# Nanobody substitutions against POP5

The target is ribonuclease P/MRP protein subunit POP5, from Pentapetalae.

Target sequence: MVGFKNSYMVMEVLLDPNKEISGDDPIVVTQFNISKAIKDGILVNFGECGLASSLGSFQVKYVNPITKLCVMRASRDEYQKIWSSISMVRSIGNCPVLFNLLDLSGKFFKYEAKLACS

Starting nanobody, numbered sequentially along the chain: QVQLVESGGGLVQPGGRLRLSCAASGFTSGILFTQWYRQSPGTERELVAAIIRSIGRRDYGDSVKGRFTISRDNAKTTVYLEMNSLKPEDTATYYCSAFYYDDMYWGRGTQVTVSS

All structures and effects described here come from computer prediction, with no binding measured.

## Ile52Leu

Problem: Is the CDR2 variant Ile52Leu predicted to bind more tightly or more loosely than the starting design?

Solution: More tightly, so it becomes the current lead. Isoleucine rests against target Leu69, whereas leucine also reaches Val10 and Leu102. Branching farther from the backbone may suit this hydrophobic patch. The pose also shifts: binder Arg57 gains a hydrogen bond to the target's Thr67 backbone, and binder Tyr101 meets target Lys107.

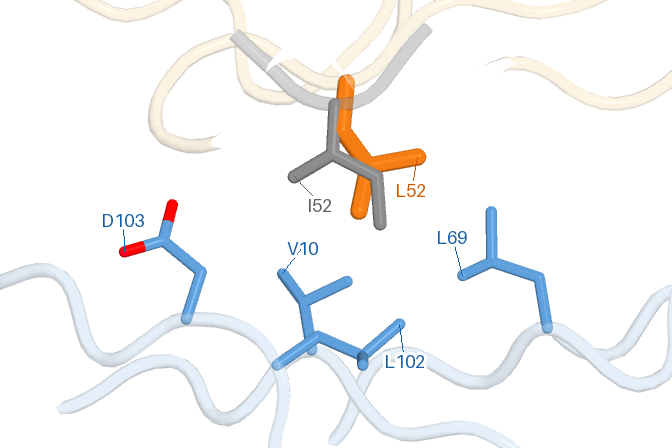
Ile52Leu near Val10, Leu69, Leu102 and Asp103, with the old side chain gray, the new one orange and target residues blue. The close-ups each come from a single predicted structure, whose polar contacts are dashed; the text counts only contacts that most of the models share.

## Ser54Arg

Problem: Is Ser54Arg, in CDR2, harmful or helpful to the modelled complex?

Solution: Roughly neutral, and the lead is unchanged. Serine's hydrogen bond to target Asp103 gives way to a salt bridge and packing against the same residue. The charges are complementary, but binder Arg57 loses its bond to target Thr67, which may cancel any gain.

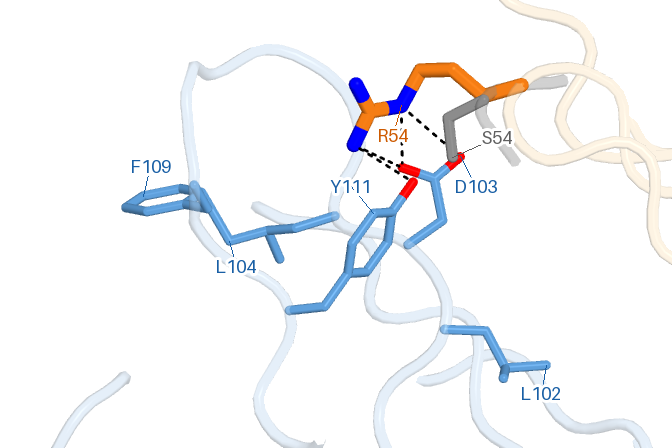
Ser54Arg beside target Leu102, Asp103 and Leu104.

## Gln35Thr and Asp102Tyr

Problem: Would Gln35Thr in CDR1, with Asp102Tyr in CDR3, likely compromise the binder's hold?

Solution: Yes, severely in the prediction, so the lead stays. In the lead, Gln35 hydrogen-bonds to target Tyr62, while Asp102 hydrogen-bonds to target Tyr8, lies against Lys61 and pairs with Lys107. The variant has no reliable placement, and this pair alone cannot show which substitution is responsible.

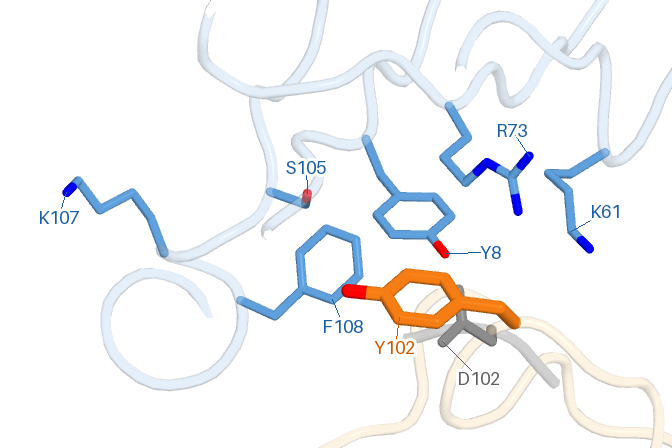
Asp102Tyr near target Tyr8, Lys61, Arg73 and Lys107.

## Ser54Arg and Ile55Val

Problem: Would dropping the CDR2 pair Ser54Arg and Ile55Val from the panel mean missing a better binder?

Solution: Yes, it is predicted to bind better, and both substitutions enter the lead. Arg54 forms its salt bridge with target Asp103 and adds hydrogen bonds to Ser105 and the Leu104 backbone. Valine only grazes target Leu102, where isoleucine packs. Since Ser54Arg alone is neutral, the smaller neighbor may let arginine settle better, though Ile55Val is never tested alone.

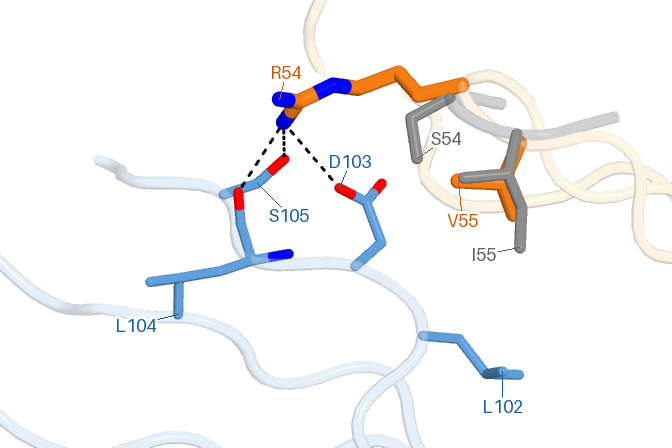
Ser54Arg and Ile55Val beside target Leu102, Asp103, Leu104 and Ser105.

## Val55Tyr

Problem: Does the CDR2 variant Val55Tyr bind more tightly or more loosely than the current lead in the model?

Solution: More loosely, so valine stays. Despite its size, tyrosine makes only the same faint contact with target Leu102. Binder Arg53 gains bonds to target Asp103 and Ser105, but Leu32, Leu52 and Arg54 each lose a target contact. The ring seems to disturb its neighbors without adding packing.

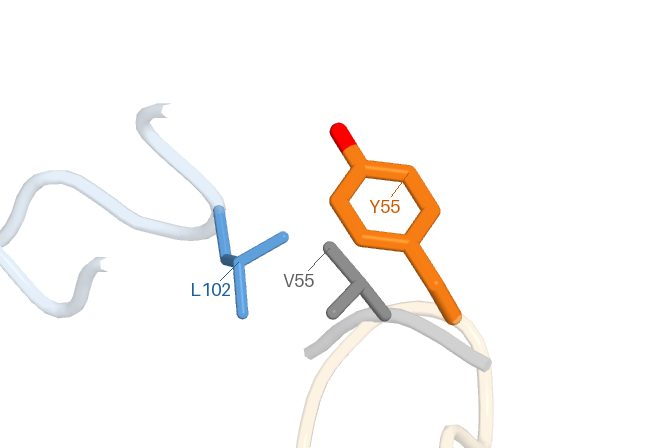
Val55Tyr next to target Leu102.

## Gln35Gly and Asp102Phe

Problem: Are Gln35Gly and Asp102Phe together harmful or helpful to the predicted complex?

Solution: Very harmful, and neither is kept. No convincing pose emerges. Glycine cannot supply the side-chain hydrogen bond to target Tyr62, and phenylalanine cannot replace aspartate's salt bridges, which in this lead involve target Lys61 and Arg73. Either substitution could contribute.

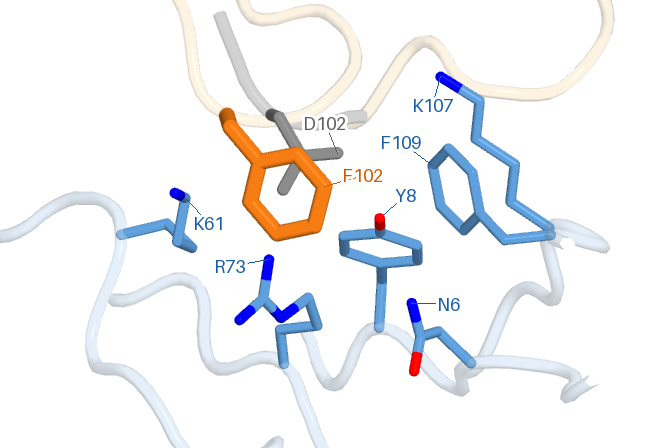
Asp102Phe, laid onto the earlier design's pose, near target Tyr8, Lys61, Arg73 and Lys107.

## Phe33Asp

Problem: Would Phe33Asp, in CDR1, likely compromise the hold on the target?

Solution: Yes, the predicted hold is far weaker, and the lead stands. Phenylalanine sits against target Tyr62 and Val71, while the aspartate variant cannot be placed with confidence. Burying a charge against these largely nonpolar side chains probably costs water contacts and offers little in return.

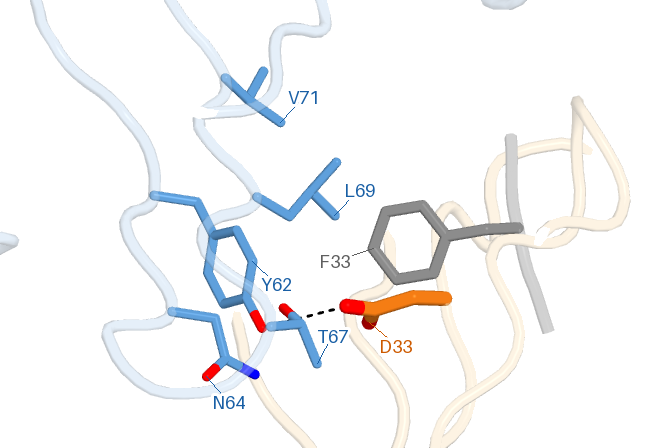
Phe33Asp near target Tyr62, Leu69 and Val71.

## Tyr101Leu

Problem: Would leaving out the CDR3 variant Tyr101Leu mean missing a better binder?

Solution: No, predicted binding declines, so it is dropped. Tyrosine packs against target Tyr8 and Lys107, but leucine merely brushes Tyr8. A new contact between binder Leu47 and target Ile66 does not compensate. A broad ring appears to cover this surface better than a branched chain.

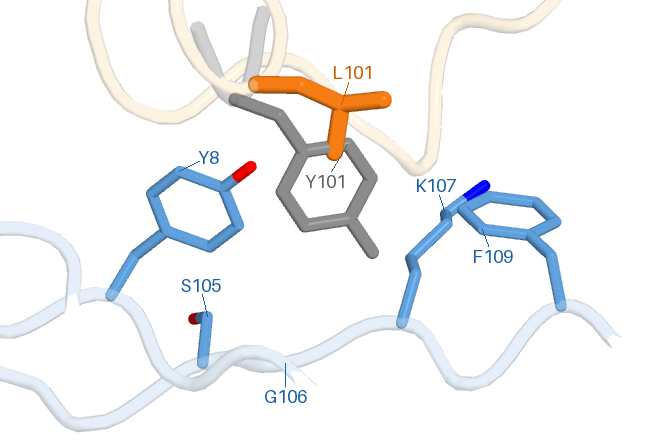
Tyr101Leu near target Tyr8, Ser105, Gly106 and Lys107.

## Asp102Tyr

Problem: With Asp102Tyr alone, is binding expected to be tighter or looser than in the current lead?

Solution: Much looser, so aspartate stays. Its hydrogen bond to target Tyr8 and salt bridges to Lys61 and Arg73 give way to an unresolved pose. A bulky, neutral ring presumably fits poorly among these positive side chains. This substitution could by itself explain the result of its earlier pairing with Gln35Thr.

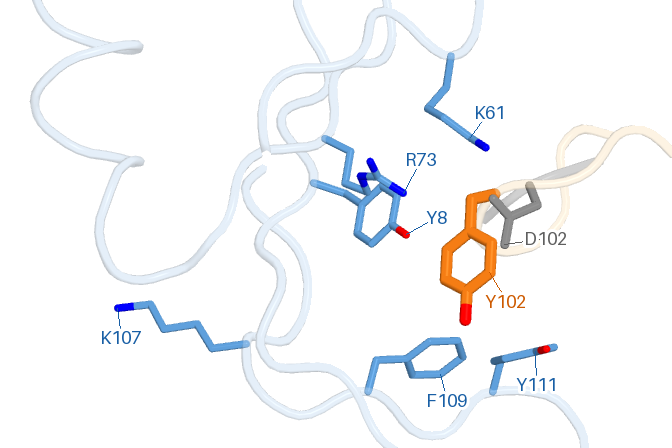
Asp102Tyr among target Tyr8, Lys61, Arg73 and Lys107.

## Ala50Val

Problem: Does Ala50Val, in CDR2, harm or help the computed complex?

Solution: Neither, and the lead keeps alanine. Alanine has no consistent target contact, and valine only skims target Thr67 and Leu69. Binder Phe33 gains contact with Leu69, while binder Arg57 loses both that residue and its bond to Thr67. The added bulk apparently just redistributes contacts.

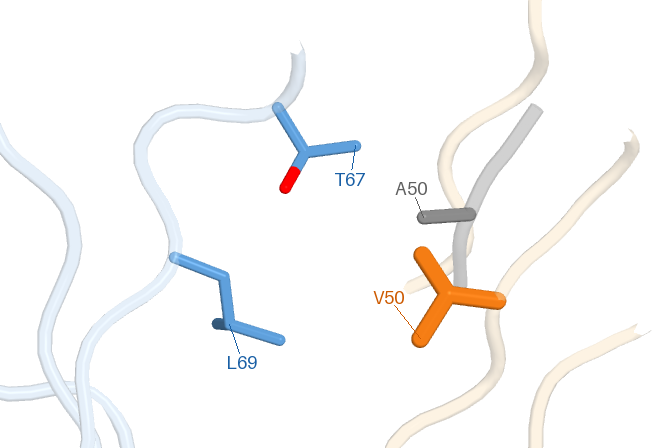
Ala50Val beside target Thr67 and Leu69.

## Phe33Leu and Arg57Ser

Problem: Would Phe33Leu in CDR1, with Arg57Ser in CDR2, likely compromise the binder's grip?

Solution: Yes, the model strongly disfavors the pair, and neither is kept. No dependable pose is found. In the lead, Arg57 forms a salt bridge with target Glu12, bonds to the Thr67 backbone and lies along Leu69 and Leu102. Serine lacks that reach and charge, but leucine may also alter the packing on target Tyr62 and Val71, so the cause is unsettled.

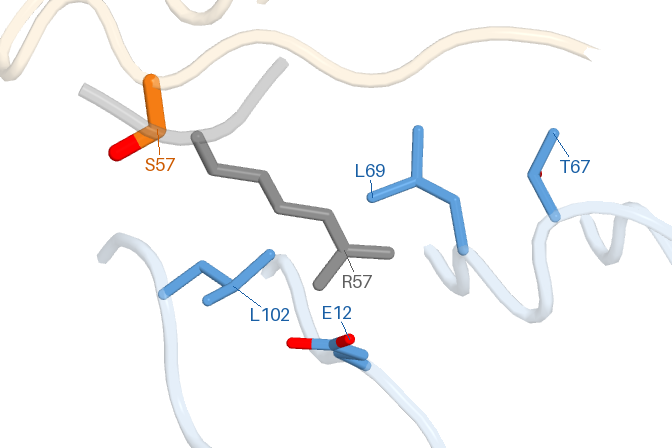
Arg57Ser near target Glu12, Thr67, Leu69 and Leu102.

## Arg57Leu and Asp102Tyr

Problem: Would dropping the variant with Arg57Leu and Asp102Tyr mean missing a better binder?

Solution: No, predicted binding falls sharply, and the lead stands. The pair removes the charges that meet target Glu12, Lys61 and Arg73, and the pose becomes uncertain. Because Asp102Tyr alone has a similar effect, this says little about leucine at binder position 57.

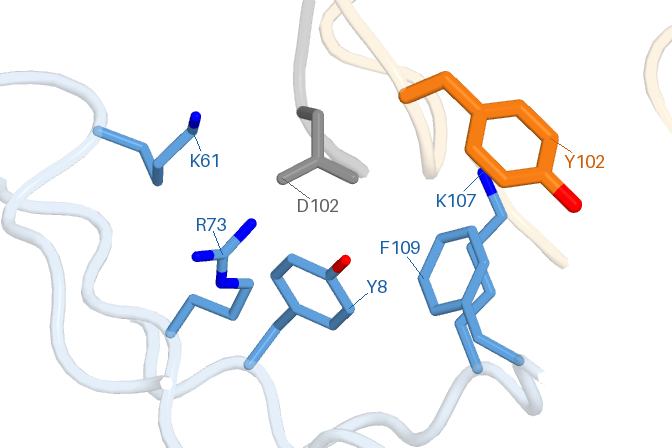
Asp102Tyr, laid onto the earlier design's pose, near target Tyr8, Lys61, Arg73 and Lys107.

## Tyr101Ala and Asp102Gly

Problem: Is the CDR3 variant with Tyr101Ala and Asp102Gly predicted to bind more tightly or more loosely than the current lead?

Solution: More loosely, so it is set aside. Alanine loses target Lys107 and hardly reaches Tyr8. Glycine gives up the salt bridges, though its backbone hydrogen-bonds to target Lys61. The two effects cannot be separated. Still, a pose survives without aspartate, suggesting that aromatic residues at binder position 102 suffer from their bulk as well as the missing charge.

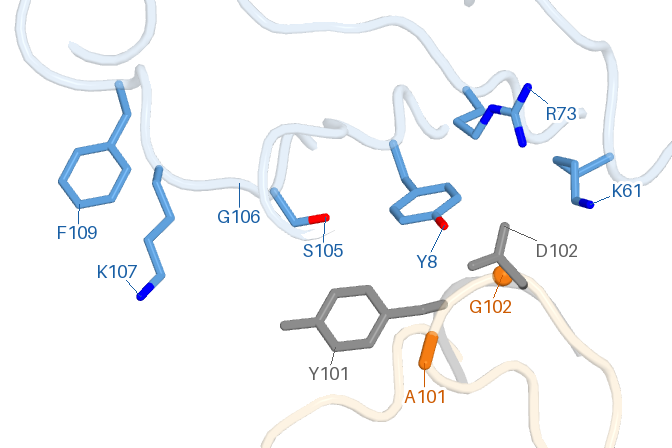
Tyr101Ala and Asp102Gly near target Tyr8, Lys61, Arg73 and Lys107.

## Gln35Trp

Problem: Is Gln35Trp, in CDR1, harmful or helpful to the modelled complex?

Solution: Very harmful, so glutamine stays. Glutamine hydrogen-bonds to target Tyr62, whereas the tryptophan variant finds no trustworthy binding position. The large, rigid ring probably cannot fit where the slender amide does.

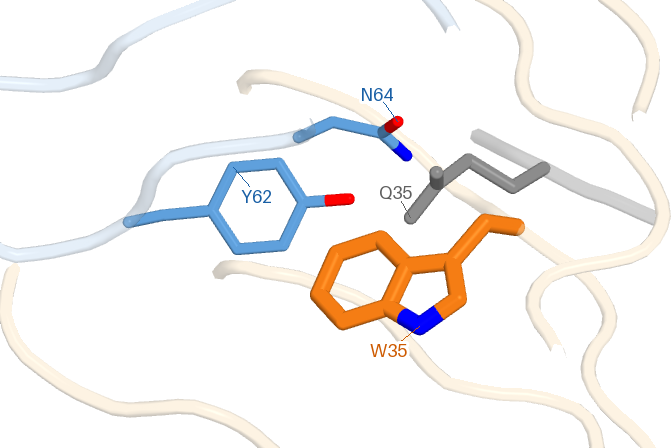
Gln35Trp beside target Tyr62 and Asn64.

## Leu32Gly

Problem: Would Leu32Gly, in CDR1, likely compromise the hold on the target?

Solution: Yes, greatly according to the prediction, and leucine is retained. It nestles against target Val10 and Val71, and without it the pose is undetermined. Glycine removes that hydrophobic contact and may also make the loop more flexible.

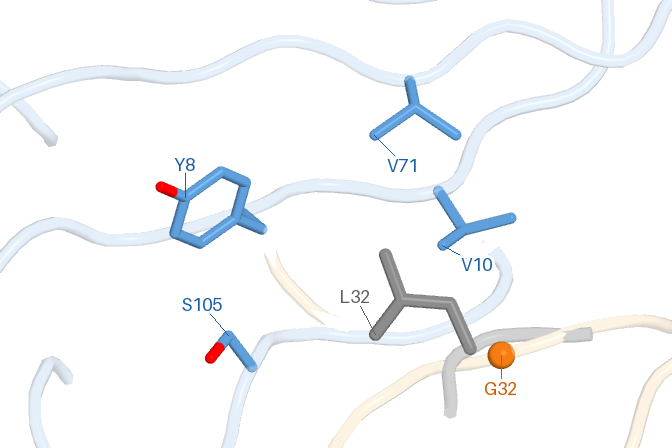
Leu32Gly near target Tyr8, Val10 and Val71.

## Phe33Ile

Problem: Would omitting the CDR1 variant Phe33Ile mean missing a better binder?

Solution: Yes, it is predicted to bind better and becomes the current lead. Isoleucine keeps phenylalanine's contact with target Tyr62 but gives up Val71. Binder Leu32 moves from target Val71 toward Tyr8, Gln35 now packs against Tyr62, and Leu47 trades target Thr67 for Ile66. A compact hydrophobic residue may let its neighbors seat better, although these exchanges do not clearly explain the gain.

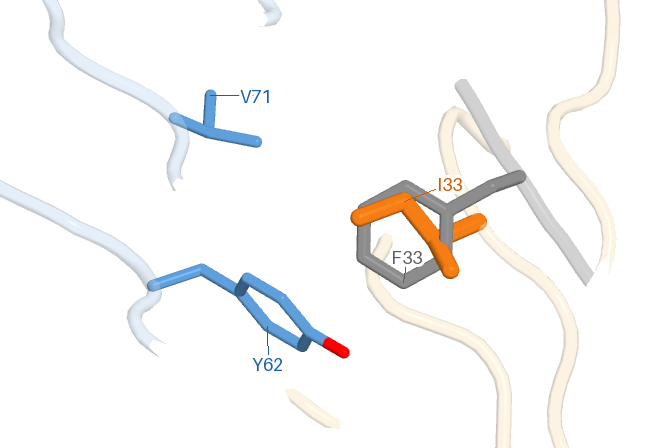
Phe33Ile beside target Tyr62 and Val71.

## Gln35Arg

Problem: Is the Gln35Arg variant expected to bind more tightly or more loosely than the current lead?

Solution: Far more loosely, so the lead is unchanged. Glutamine both hydrogen-bonds to and rests on target Tyr62, while arginine yields no credible pose. Arginine can donate hydrogen bonds too, but its length and charge probably suit this spot poorly.

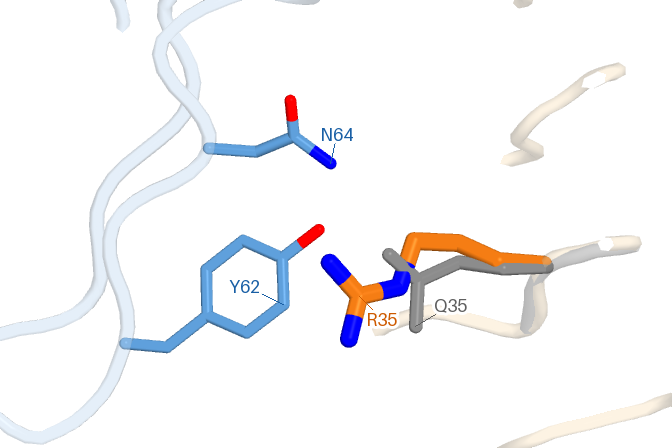
Gln35Arg, laid onto the earlier design's pose, near target Tyr62 and Asn64.

## Arg54Tyr and Asp102Tyr

Problem: Do Arg54Tyr and Asp102Tyr together harm or help the predicted complex?

Solution: They harm it greatly, and neither is kept. The binder loses the charges that pair with target Asp103, Lys61 and Arg73, and cannot be reliably positioned. Asp102Tyr could account for this unaided, so the effect of Arg54Tyr remains unknown.

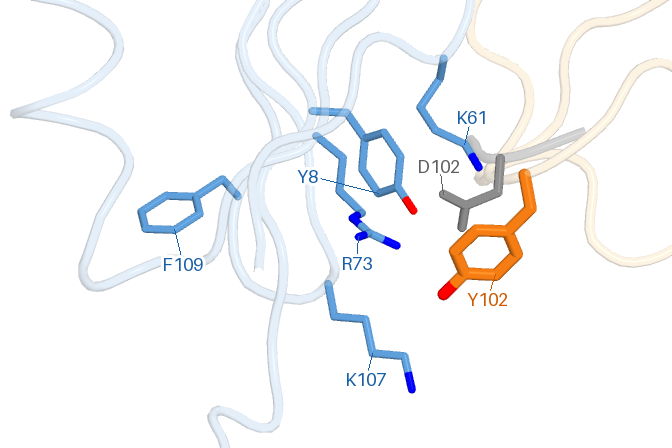
Asp102Tyr close to target Tyr8, Lys61, Arg73 and Lys107.

## Gly56Pro and Tyr101Trp

Problem: Would Gly56Pro in CDR2, with Tyr101Trp in CDR3, likely compromise the binder's hold?

Solution: Unlikely; the predicted hold tightens, and both enter the lead. Tryptophan keeps tyrosine's packing on target Tyr8, Gly106 and Lys107 and adds Ser105, while losing a hydrogen bond to the Gly106 backbone. Neither glycine nor proline makes steady target contact. Wider ring coverage, a stiffer CDR2 or both could explain the gain.

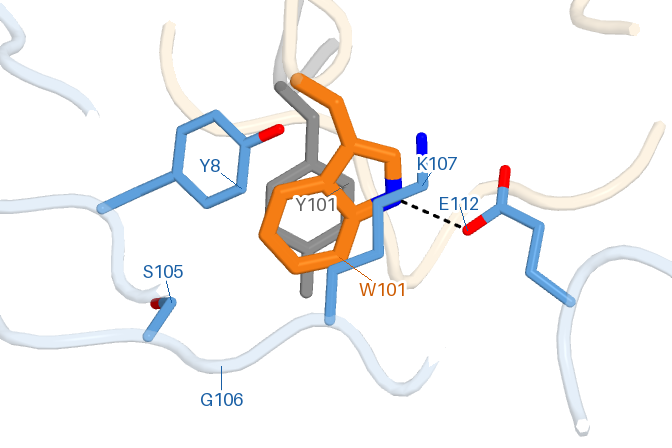
Tyr101Trp near target Tyr8, Ser105, Gly106 and Lys107.

## What POP5 wants from a binder

The best design carries Phe33Ile, Ile52Leu, Ser54Arg, Ile55Val, Gly56Pro and Tyr101Trp. It is predicted to bind far better than the start, with a confidently modelled interface.

Final sequence: QVQLVESGGGLVQPGGRLRLSCAASGFTSGILITQWYRQSPGTERELVAAILRRVPRRDYGDSVKGRFTISRDNAKTTVYLEMNSLKPEDTATYYCSAFYWDDMYWGRGTQVTVSS

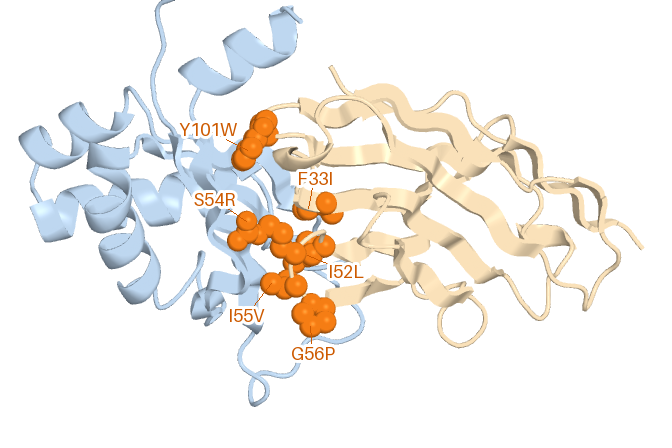
The final complex, with the target pale blue, the binder pale orange and side chains that differ from the start as orange spheres.

The predictions favor hydrophobic side chains over the target's strands: binder Leu32 against Tyr8, Ile33 against Tyr62, and Leu52 against Val10, Leu69 and Leu102. They also favor an aromatic ring at binder position 101, covering target Tyr8 and Ser105 through Lys107, and glutamine at position 35, bonded to Tyr62. Binder Phe99, never varied, packs against target Lys61, Tyr62 and Val71.

Around this core, the favored design matches charges. Binder Asp102 meets target Lys61, Arg73 and Lys107, binder Arg57 meets Glu12, and binder Arg54 meets Asp103. The support for Arg57 is indirect, since it is only replaced in pairs, and Arg54 appears in an improvement only alongside Val55.

In the binder, the predictions argue against aromatic bulk at positions 55 and 102, tryptophan or arginine at 35, aspartate at 33, glycine at 32, and giving up the ring at 101.